Engineer: A phenylalanine on a strand stands out in this site on holo-[acyl-carrier-protein] synthase from Heliobacteriaceae.

The target is: MDSMAVGCDIVEISRIREAAQRHPRFLRRVFSPAEIAECESRPNPWQSFAARFAAKEAVIKALPAGCSPALTEMEVLRDPAGKPQLFFTGAAAGLVEKSGWNGWSVSLSHDRDHAIATVIAWRTKREEAMRCDL

The starting nanobody, numbered sequentially rather than by an antibody scheme, is: QVQLQESGGGLVQAGGSLRLSCAASGSISSIHSMGWYRQAPGKQRELVAHSYGEEYTEYADSVKGRFTISRDNAKNTVYLQMNSLKPEDTAVYYCNARALIRNPLLRDYWGQGTQVTVSS

Predicted complex (target, then binder):
Amino acid sequence: MDSMAVGCDIVEISRIREAAQRHPRFLRRVFSPAEIAECESRPNPWQSFAARFAAKEAVIKALPAGCSPALTEMEVLRDPAGKPQLFFTGAAAGLVEKSGWNGWSVSLSHDRDHAIATVIAWRTKREEAMRCDL
Amino acid sequence: QVQLQESGGGLVQAGGSLRLSCAASGSISSIHSMGWYRQAPGKQRELVAHSYGEEYTEYADSVKGRFTISRDNAKNTVYLQMNSLKPEDTAVYYCNARALIRNPLLRDYWGQGTQVTVSS
């Protein structure tokens, strides 16, 4: 049986910008305060928002059917090296733990019009070896 | 379990300075990152500053250049130096610690908050 799962999503950047402009609470309903501050610090924040939205959709696609974490509880934040890292908080942390998919990796990219995210998940409960990079 | 205790809040005139402290205790080795958040009456809690690792810090745009987050690892304490305070900085300031249960699972811990009031 599968030891890895993958999710991928592509998002038109303008759709995220337009949703936020039409709906004053859109950003707060989708993104955590930390994510909003990080994205707004970028020269083009909408690329960053769209990429993180795509990442959250990709997580949902990688999870078993019926697992749908709250969007604000799936956080994509950069580490000290500037690489995006995926974190689960609140109820989403418990949901992910119960799913058995406890290892995760994310990659983000964009062009002028679209943002894409890919996530990989794997089972770690049977993995007791020292996996120092994971 | 992580416990957080804020101190250093108070009343200050506009243009003044305050230094907030947050002492962490309990399972401190599991702390992934620490930060400061604030909530004014009738508003949602917002990020002020978040220290993500030793070299990476995020600040809200409204406080950049005026506020500085720092840590004293020997004391397990995070500080927020607040300079050039404005009345709009008036809020309850909360310390946050985000501890890894295991990668990528985080749990948030919050202090009880400390009031900062900036008079004009």
């Amino acid at each position: 049986m599968d030891s890895m799962a993958v999710g991928c999503d592509i998002v038109e950047i303008s759709r995220i910008r337009e949703a936020a402009q039409r709906h004053p609470r859109f950003l707060r309903r989708v993104f955590s305060p930390a994510e909003i501050a990080e994205c707004e610090s970028r020269p083009n924040p909408w690329q960053s928002f769209a990429a993180r939205f795509a990442a959250k959709e990709a997580v949902i696609k990688a999870l078993p059917a019926g697992c749908s974490p709250a969007l604000t509880e799936m956080e994509v934040l950069r580490d000290p090296a500037g690489k995006p890292q995926l974190f689960f908080t609140g109820a989403a942390a418990g949901l992910v733990e119960k799913s058995g998919w406890n290892g995760w990796s994310v990659s983000l990219s964009h062009d002028r019009d679209h943002a894409i995210a890919t996530v990989i998940a794997w089972r770690t409960k049977r993995e007791e070896a020292m996996r120092c990079d994971l | 379990q992580v416990q957080l205790q804020e101190s250093g809040g108070g009343l200050v005139q506009a243009g003044g300075s305050l230094r907030l402290s947050c002492a962490a205790s309990g399972s401190i080795s599991s702390i992934h990152s620490m930060g400061w958040y604030r909530q004014a009456p009738g508003k949602q809690r917002e990020l002020v500053a978040h220290s993500y690792g030793e070299e990476y810090t995020e600040y809200a745009d409204s406080v950049k250049g005026r506020f500085t987050i720092s840590r004293d690892n020997a004391k397990n304490t995070v500080y927020l130096q607040m300079n050039s305070l404005k009345p709009e900085d008036t809020a309850v300031y909360y310390c946050n610690a985000r501890a890894l249960i295991r990668n990528p699972l985080l749990r948030d811990y919050w202090g009880q908050g400390t009031q900062v009031t900036v008079s004009s």

How do they meet?

Analyst: The structures and binding effects here all come from computation, with none measured experimentally. Target Phe87 touches binder His32, Leu100 and Leu106. In the binder's CDR3 loop, Pro104 and Leu106 form backbone hydrogen bonds with target Phe88, and Arg98 makes a salt bridge with target Glu75. This design is our reference until a stronger prediction replaces it.

Engineer: What does Y52F do in CDR2?

Analyst: The modelled interaction stays about the same, so the reference stands. Tyrosine only grazes target Leu77, while phenylalanine rests on target Ala34 in a shifted pose. Binder Tyr56 also settles against target Glu38, without a net benefit.

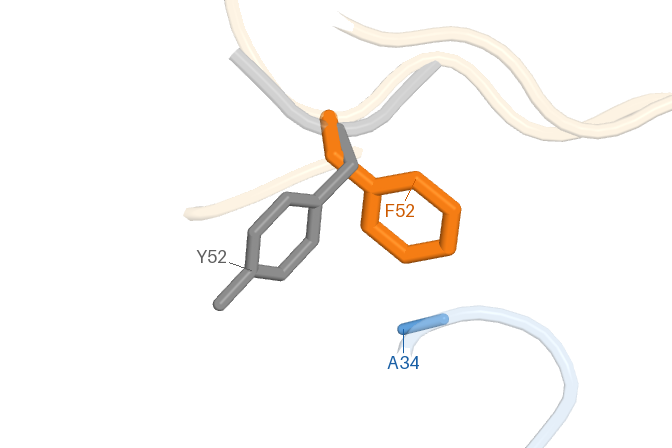
Y52F beside target Ala34, with the old side chain gray, the new one orange and target residues blue. In every panel, a dashed line is a polar contact in that particular model; the description keeps to bonds found in a majority of the models.

Engineer: And L105P, in CDR3?

Analyst: It makes the modelled interaction much weaker. Leucine lies against target Phe88, Ala93, Val96 and Glu97, whereas the variant has no reliable placement. Proline restricts the backbone, which may distort the segment bonding to target Phe88.

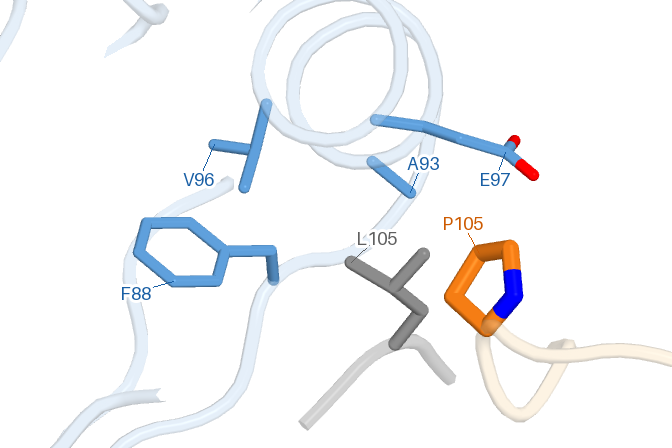
L105P with target Phe88, Ala93, Val96 and Glu97.

Engineer: How about Y56E+R102L, spanning both loops?

Analyst: The modelled interaction weakens sharply, leaving the pose uncertain. In the reference, Tyr56 brushes target Glu38 and Arg102 hydrogen-bonds to target Asn102. A glutamate near Glu38 could be repelled, but either substitution might be responsible.

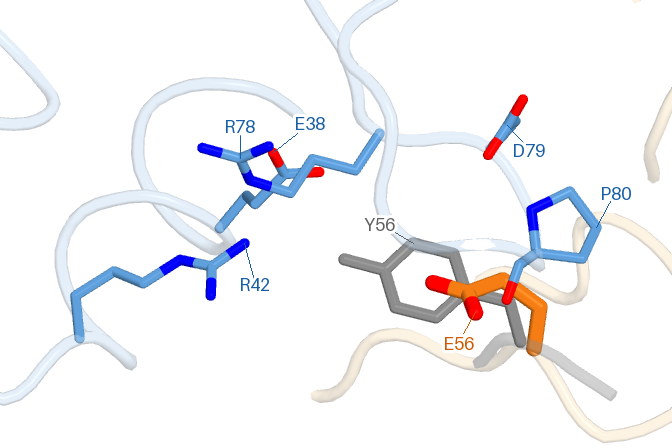
Y56E with target Glu38, Arg42, Arg78, Asp79 and Pro80.

Engineer: What comes of R102Q+L105E?

Analyst: A far weaker modelled interaction, again without a dependable pose. The pair replaces the arginine bonded to target Asn102 and puts a charge where leucine meets a largely nonpolar patch beside target Glu97. That mismatch is plausible, though not isolated.

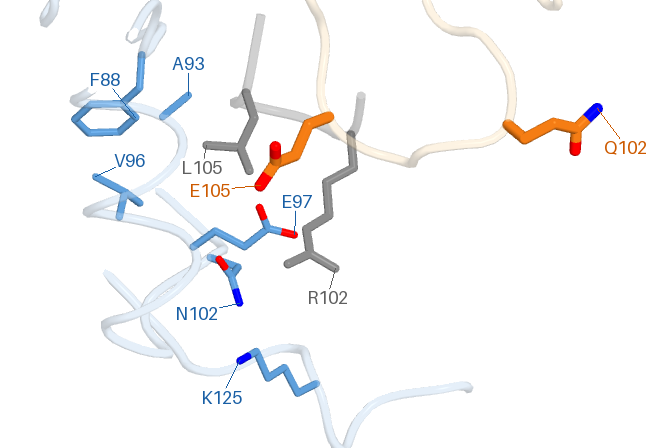
R102Q+L105E with target Phe88, Ala93, Val96, Glu97, Asn102 and Lys125.

Engineer: What about L100I+N103Y, in CDR3?

Analyst: The modelled interaction gets stronger, and this becomes the reference. Ile100 keeps leucine's contact with target Phe87. Where Asn103 hardly reaches target Asn102, Tyr103 lies along target Gln85, Leu86 and Phe87 and hydrogen-bonds to the Leu86 backbone. Its ring and hydroxyl seem suited to this strand, although the gain belongs to the pair. Elsewhere, binder Tyr56 gains target Glu38 and Ser41, while Leu105 loses target Phe88.

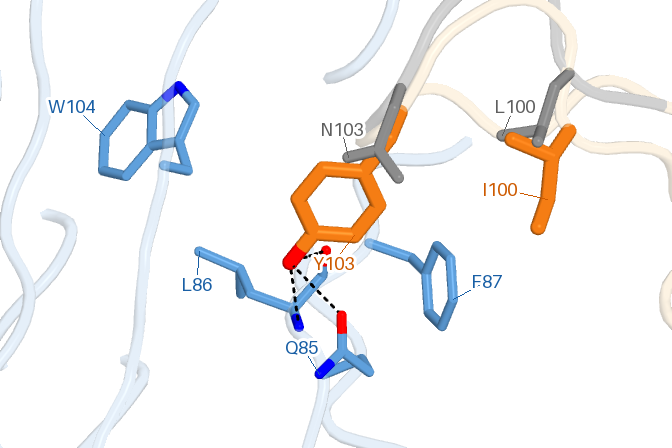
L100I+N103Y with target Gln85, Leu86, Phe87 and Trp104.

Engineer: How does Y52A+Y103G fare?

Analyst: The modelled interaction becomes much weaker. Tyr52 now sits on target Pro33, Ala34 and Ala37, but alanine holds no consistent contact. Gly103 gives up the strand packing and hydrogen bond, merely skimming target Asn102. The pose moves, and Ile100 leaves target Phe87. Losing either ring could matter.

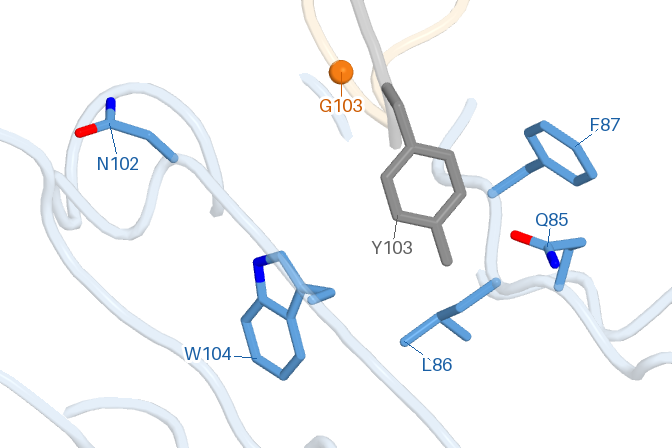
Y103G with target Gln85, Leu86, Phe87, Asn102 and Trp104.

Engineer: And P104L?

Analyst: This step greatly weakens the modelled interaction, and no trustworthy pose emerges. Proline nestles against target Phe88 and Trp104 while bonding to the Phe88 backbone. Its ring probably holds the loop in a shape that leucine cannot maintain.

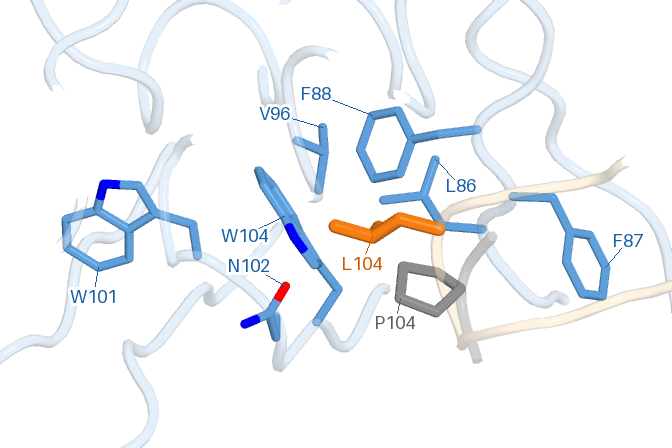
P104L with target Leu86, Phe87, Phe88, Val96, Trp101, Asn102 and Trp104.

Engineer: What happens with Y52K+R98K?

Analyst: The modelled interaction is far weaker, with the binder's placement unresolved. Lys52 brings charge to the nonpolar patch of target Pro33, Ala34 and Ala37. Lys98 stays positive but may not reproduce arginine's salt bridge with target Glu75. Their effects cannot be separated.

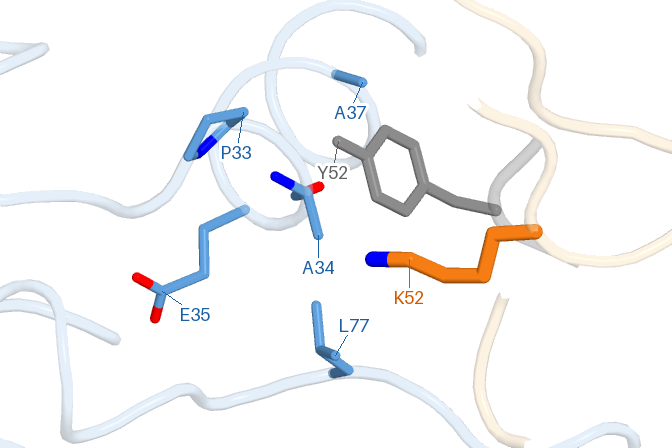
Y52K with target Pro33, Ala34, Glu35, Ala37 and Leu77.

Engineer: And P104I+L106Y?

Analyst: That pair also leaves the modelled interaction much weaker and the pose undetermined. Both original residues bond to the backbone of target Phe88, and Leu106 touches target Phe87 and Thr89. Removing proline's constraint or adding a bulky ring could upset that pairing.

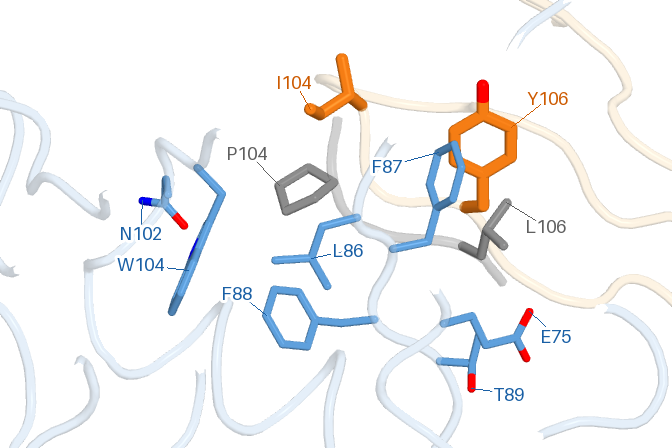
P104I+L106Y with target Glu75, Leu86, Phe87, Phe88, Thr89, Asn102 and Trp104.

Engineer: What does L105A do?

Analyst: It strengthens the modelled interaction and is carried forward. Leucine contacts target Ala93 and Glu97, while alanine keeps only Glu97. Binder His32, Tyr56 and Tyr103 gain target Leu77, Ala37 and Trp104, respectively, though Tyr103 loses target Gln85. Perhaps a small side chain lets the binder settle, without proline's backbone restriction or glutamate's charge.

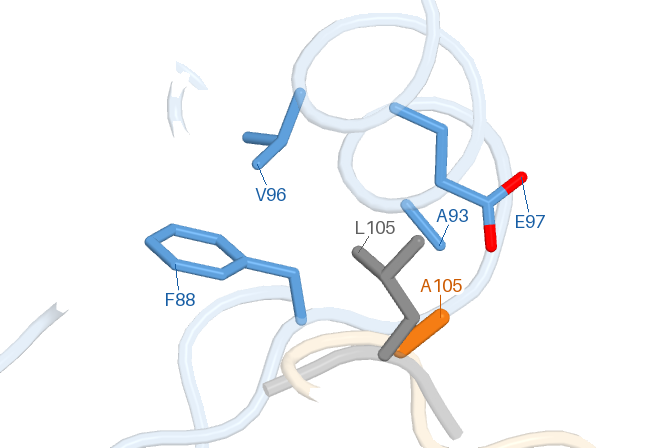
L105A with target Phe88, Ala93, Val96 and Glu97.

Engineer: How about Y56V, back in CDR2?

Analyst: The modelled interaction grows stronger, giving a new reference. Tyrosine leans on target Ala37 and Ser41, and valine on Ala37 and Glu38. A compact, uncharged side chain may fit this helix face more comfortably.

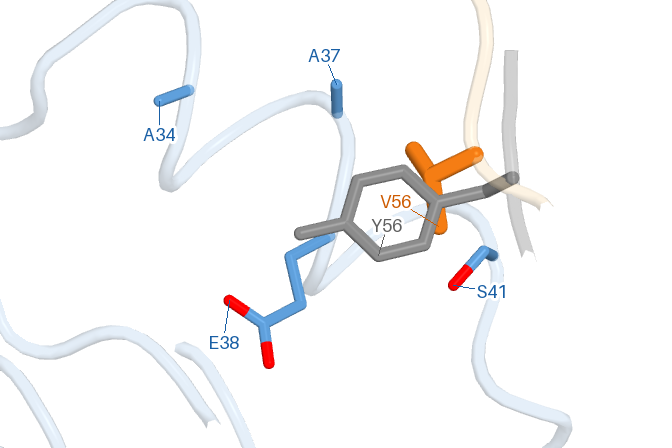
Y56V with target Ala34, Ala37, Glu38 and Ser41.

Engineer: And Y52I?

Analyst: A much weaker modelled interaction results. Tyrosine covers target Ala34 and Ala37, but isoleucine reaches only Ala34. A flat ring may suit this surface, although the lost contact hardly explains so large a drop: phenylalanine also touches only Ala34 and is tolerated in the starting design.

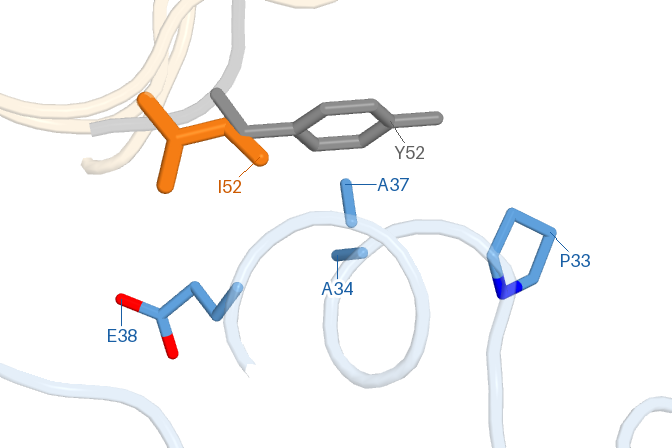
Y52I with target Pro33, Ala34, Ala37 and Glu38.

Engineer: What comes of R107Y, in CDR3?

Analyst: The modelled interaction is essentially unchanged, so arginine stays. Its salt bridge with target Glu97 gives way to a glancing tyrosine contact. Binder Arg102 gains a salt bridge with target Glu127, which may compensate.

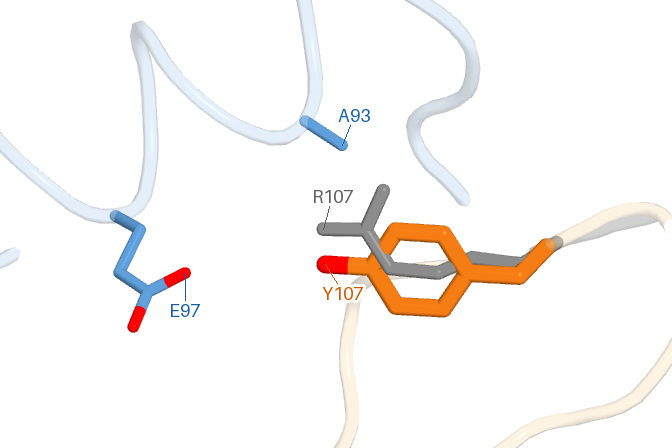
R107Y with target Ala93 and Glu97.

Engineer: And L106M next door?

Analyst: The modelled interaction holds level, and the reference keeps leucine. Methionine loses target Thr89 but preserves the packing on Phe87 and the backbone bond with Phe88, suggesting that these matter more.

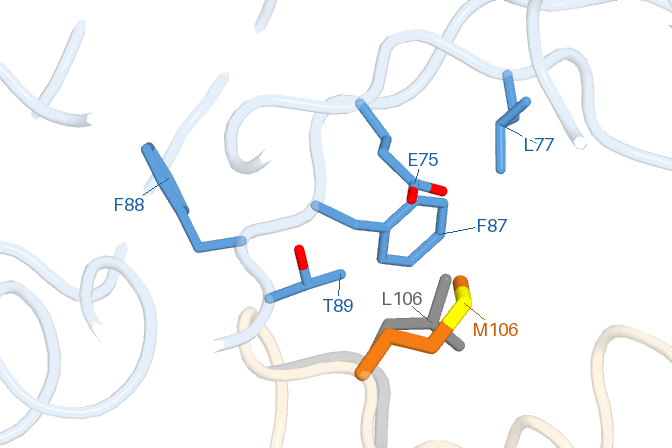
L106M with target Glu75, Leu77, Phe87, Phe88 and Thr89.

Engineer: How does R102S+Y103N fare?

Analyst: It weakens the modelled interaction severely, with no convincing pose. Arg102 has no stable partner in the reference, whereas Tyr103 touches target Phe87 and Trp104 and hydrogen-bonds to the backbones of target Leu86 and Trp104. Losing tyrosine is the likelier cause, though this step cannot prove it.

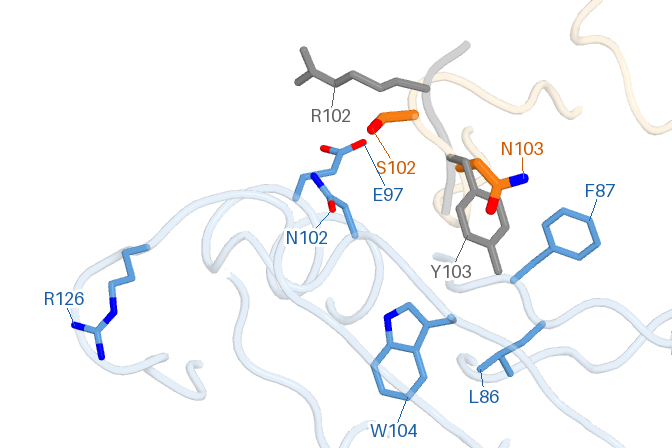
R102S+Y103N with target Leu86, Phe87, Glu97, Asn102, Trp104 and Arg126.

Engineer: What about V56Y+A105I?

Analyst: The modelled interaction gets weaker. Tyr56 trades valine's contact with target Ala37 for Ser41. Ile105 presses on target Ala93 and Glu97, which alanine now only grazes. Meanwhile, Tyr103 regains target Gln85 but loses its hydrogen bond to target Trp104, and Pro104 leaves target Asn102. Extra bulk at either position may displace the loop.

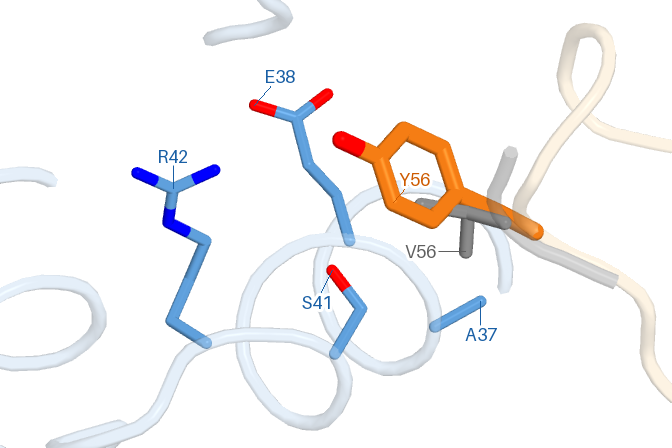
V56Y with target Ala37, Glu38, Ser41 and Arg42.

Engineer: Which design comes out best?

Analyst: The one carrying Y56V+L100I+N103Y+L105A, with a confidently predicted interface and a far stronger modelled interaction than the start.

Its sequence is: QVQLQESGGGLVQAGGSLRLSCAASGSISSIHSMGWYRQAPGKQRELVAHSYGEEVTEYADSVKGRFTISRDNAKNTVYLQMNSLKPEDTAVYYCNARAIIRYPALRDYWGQGTQVTVSS

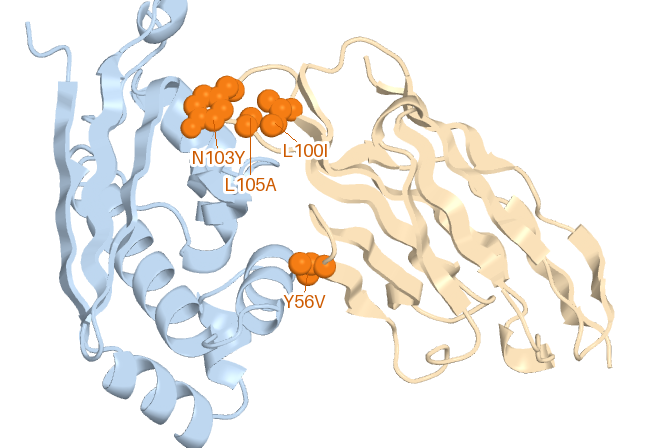
The whole final complex, with the target pale blue, the binder pale orange and side chains that differ from the start as orange spheres.

Engineer: So what does this target want from a binder?

Analyst: The predictions favor a CDR3 that pairs with the backbone of target Phe88 and surrounds Phe87. On the binder, that means proline at 104, nonpolar side chains at 100 and 106, and a tyrosine at 103 that both packs and hydrogen-bonds. Against the target's helices, they favor an aromatic ring at 52, compact valine at 56 and small alanine at 105. Binder Glu58, Arg98 and Arg107 add salt bridges to target Arg28, Glu75 and Glu97, respectively, though the last appears replaceable.

The predictions argue against replacing Pro104, putting proline at 105 or removing the ring at 52. Less certainly, because the evidence comes from paired substitutions, they also disfavor losing Tyr103, placing lysine at 52, or placing glutamate at 56 or 105, close to the target's own acidic residues.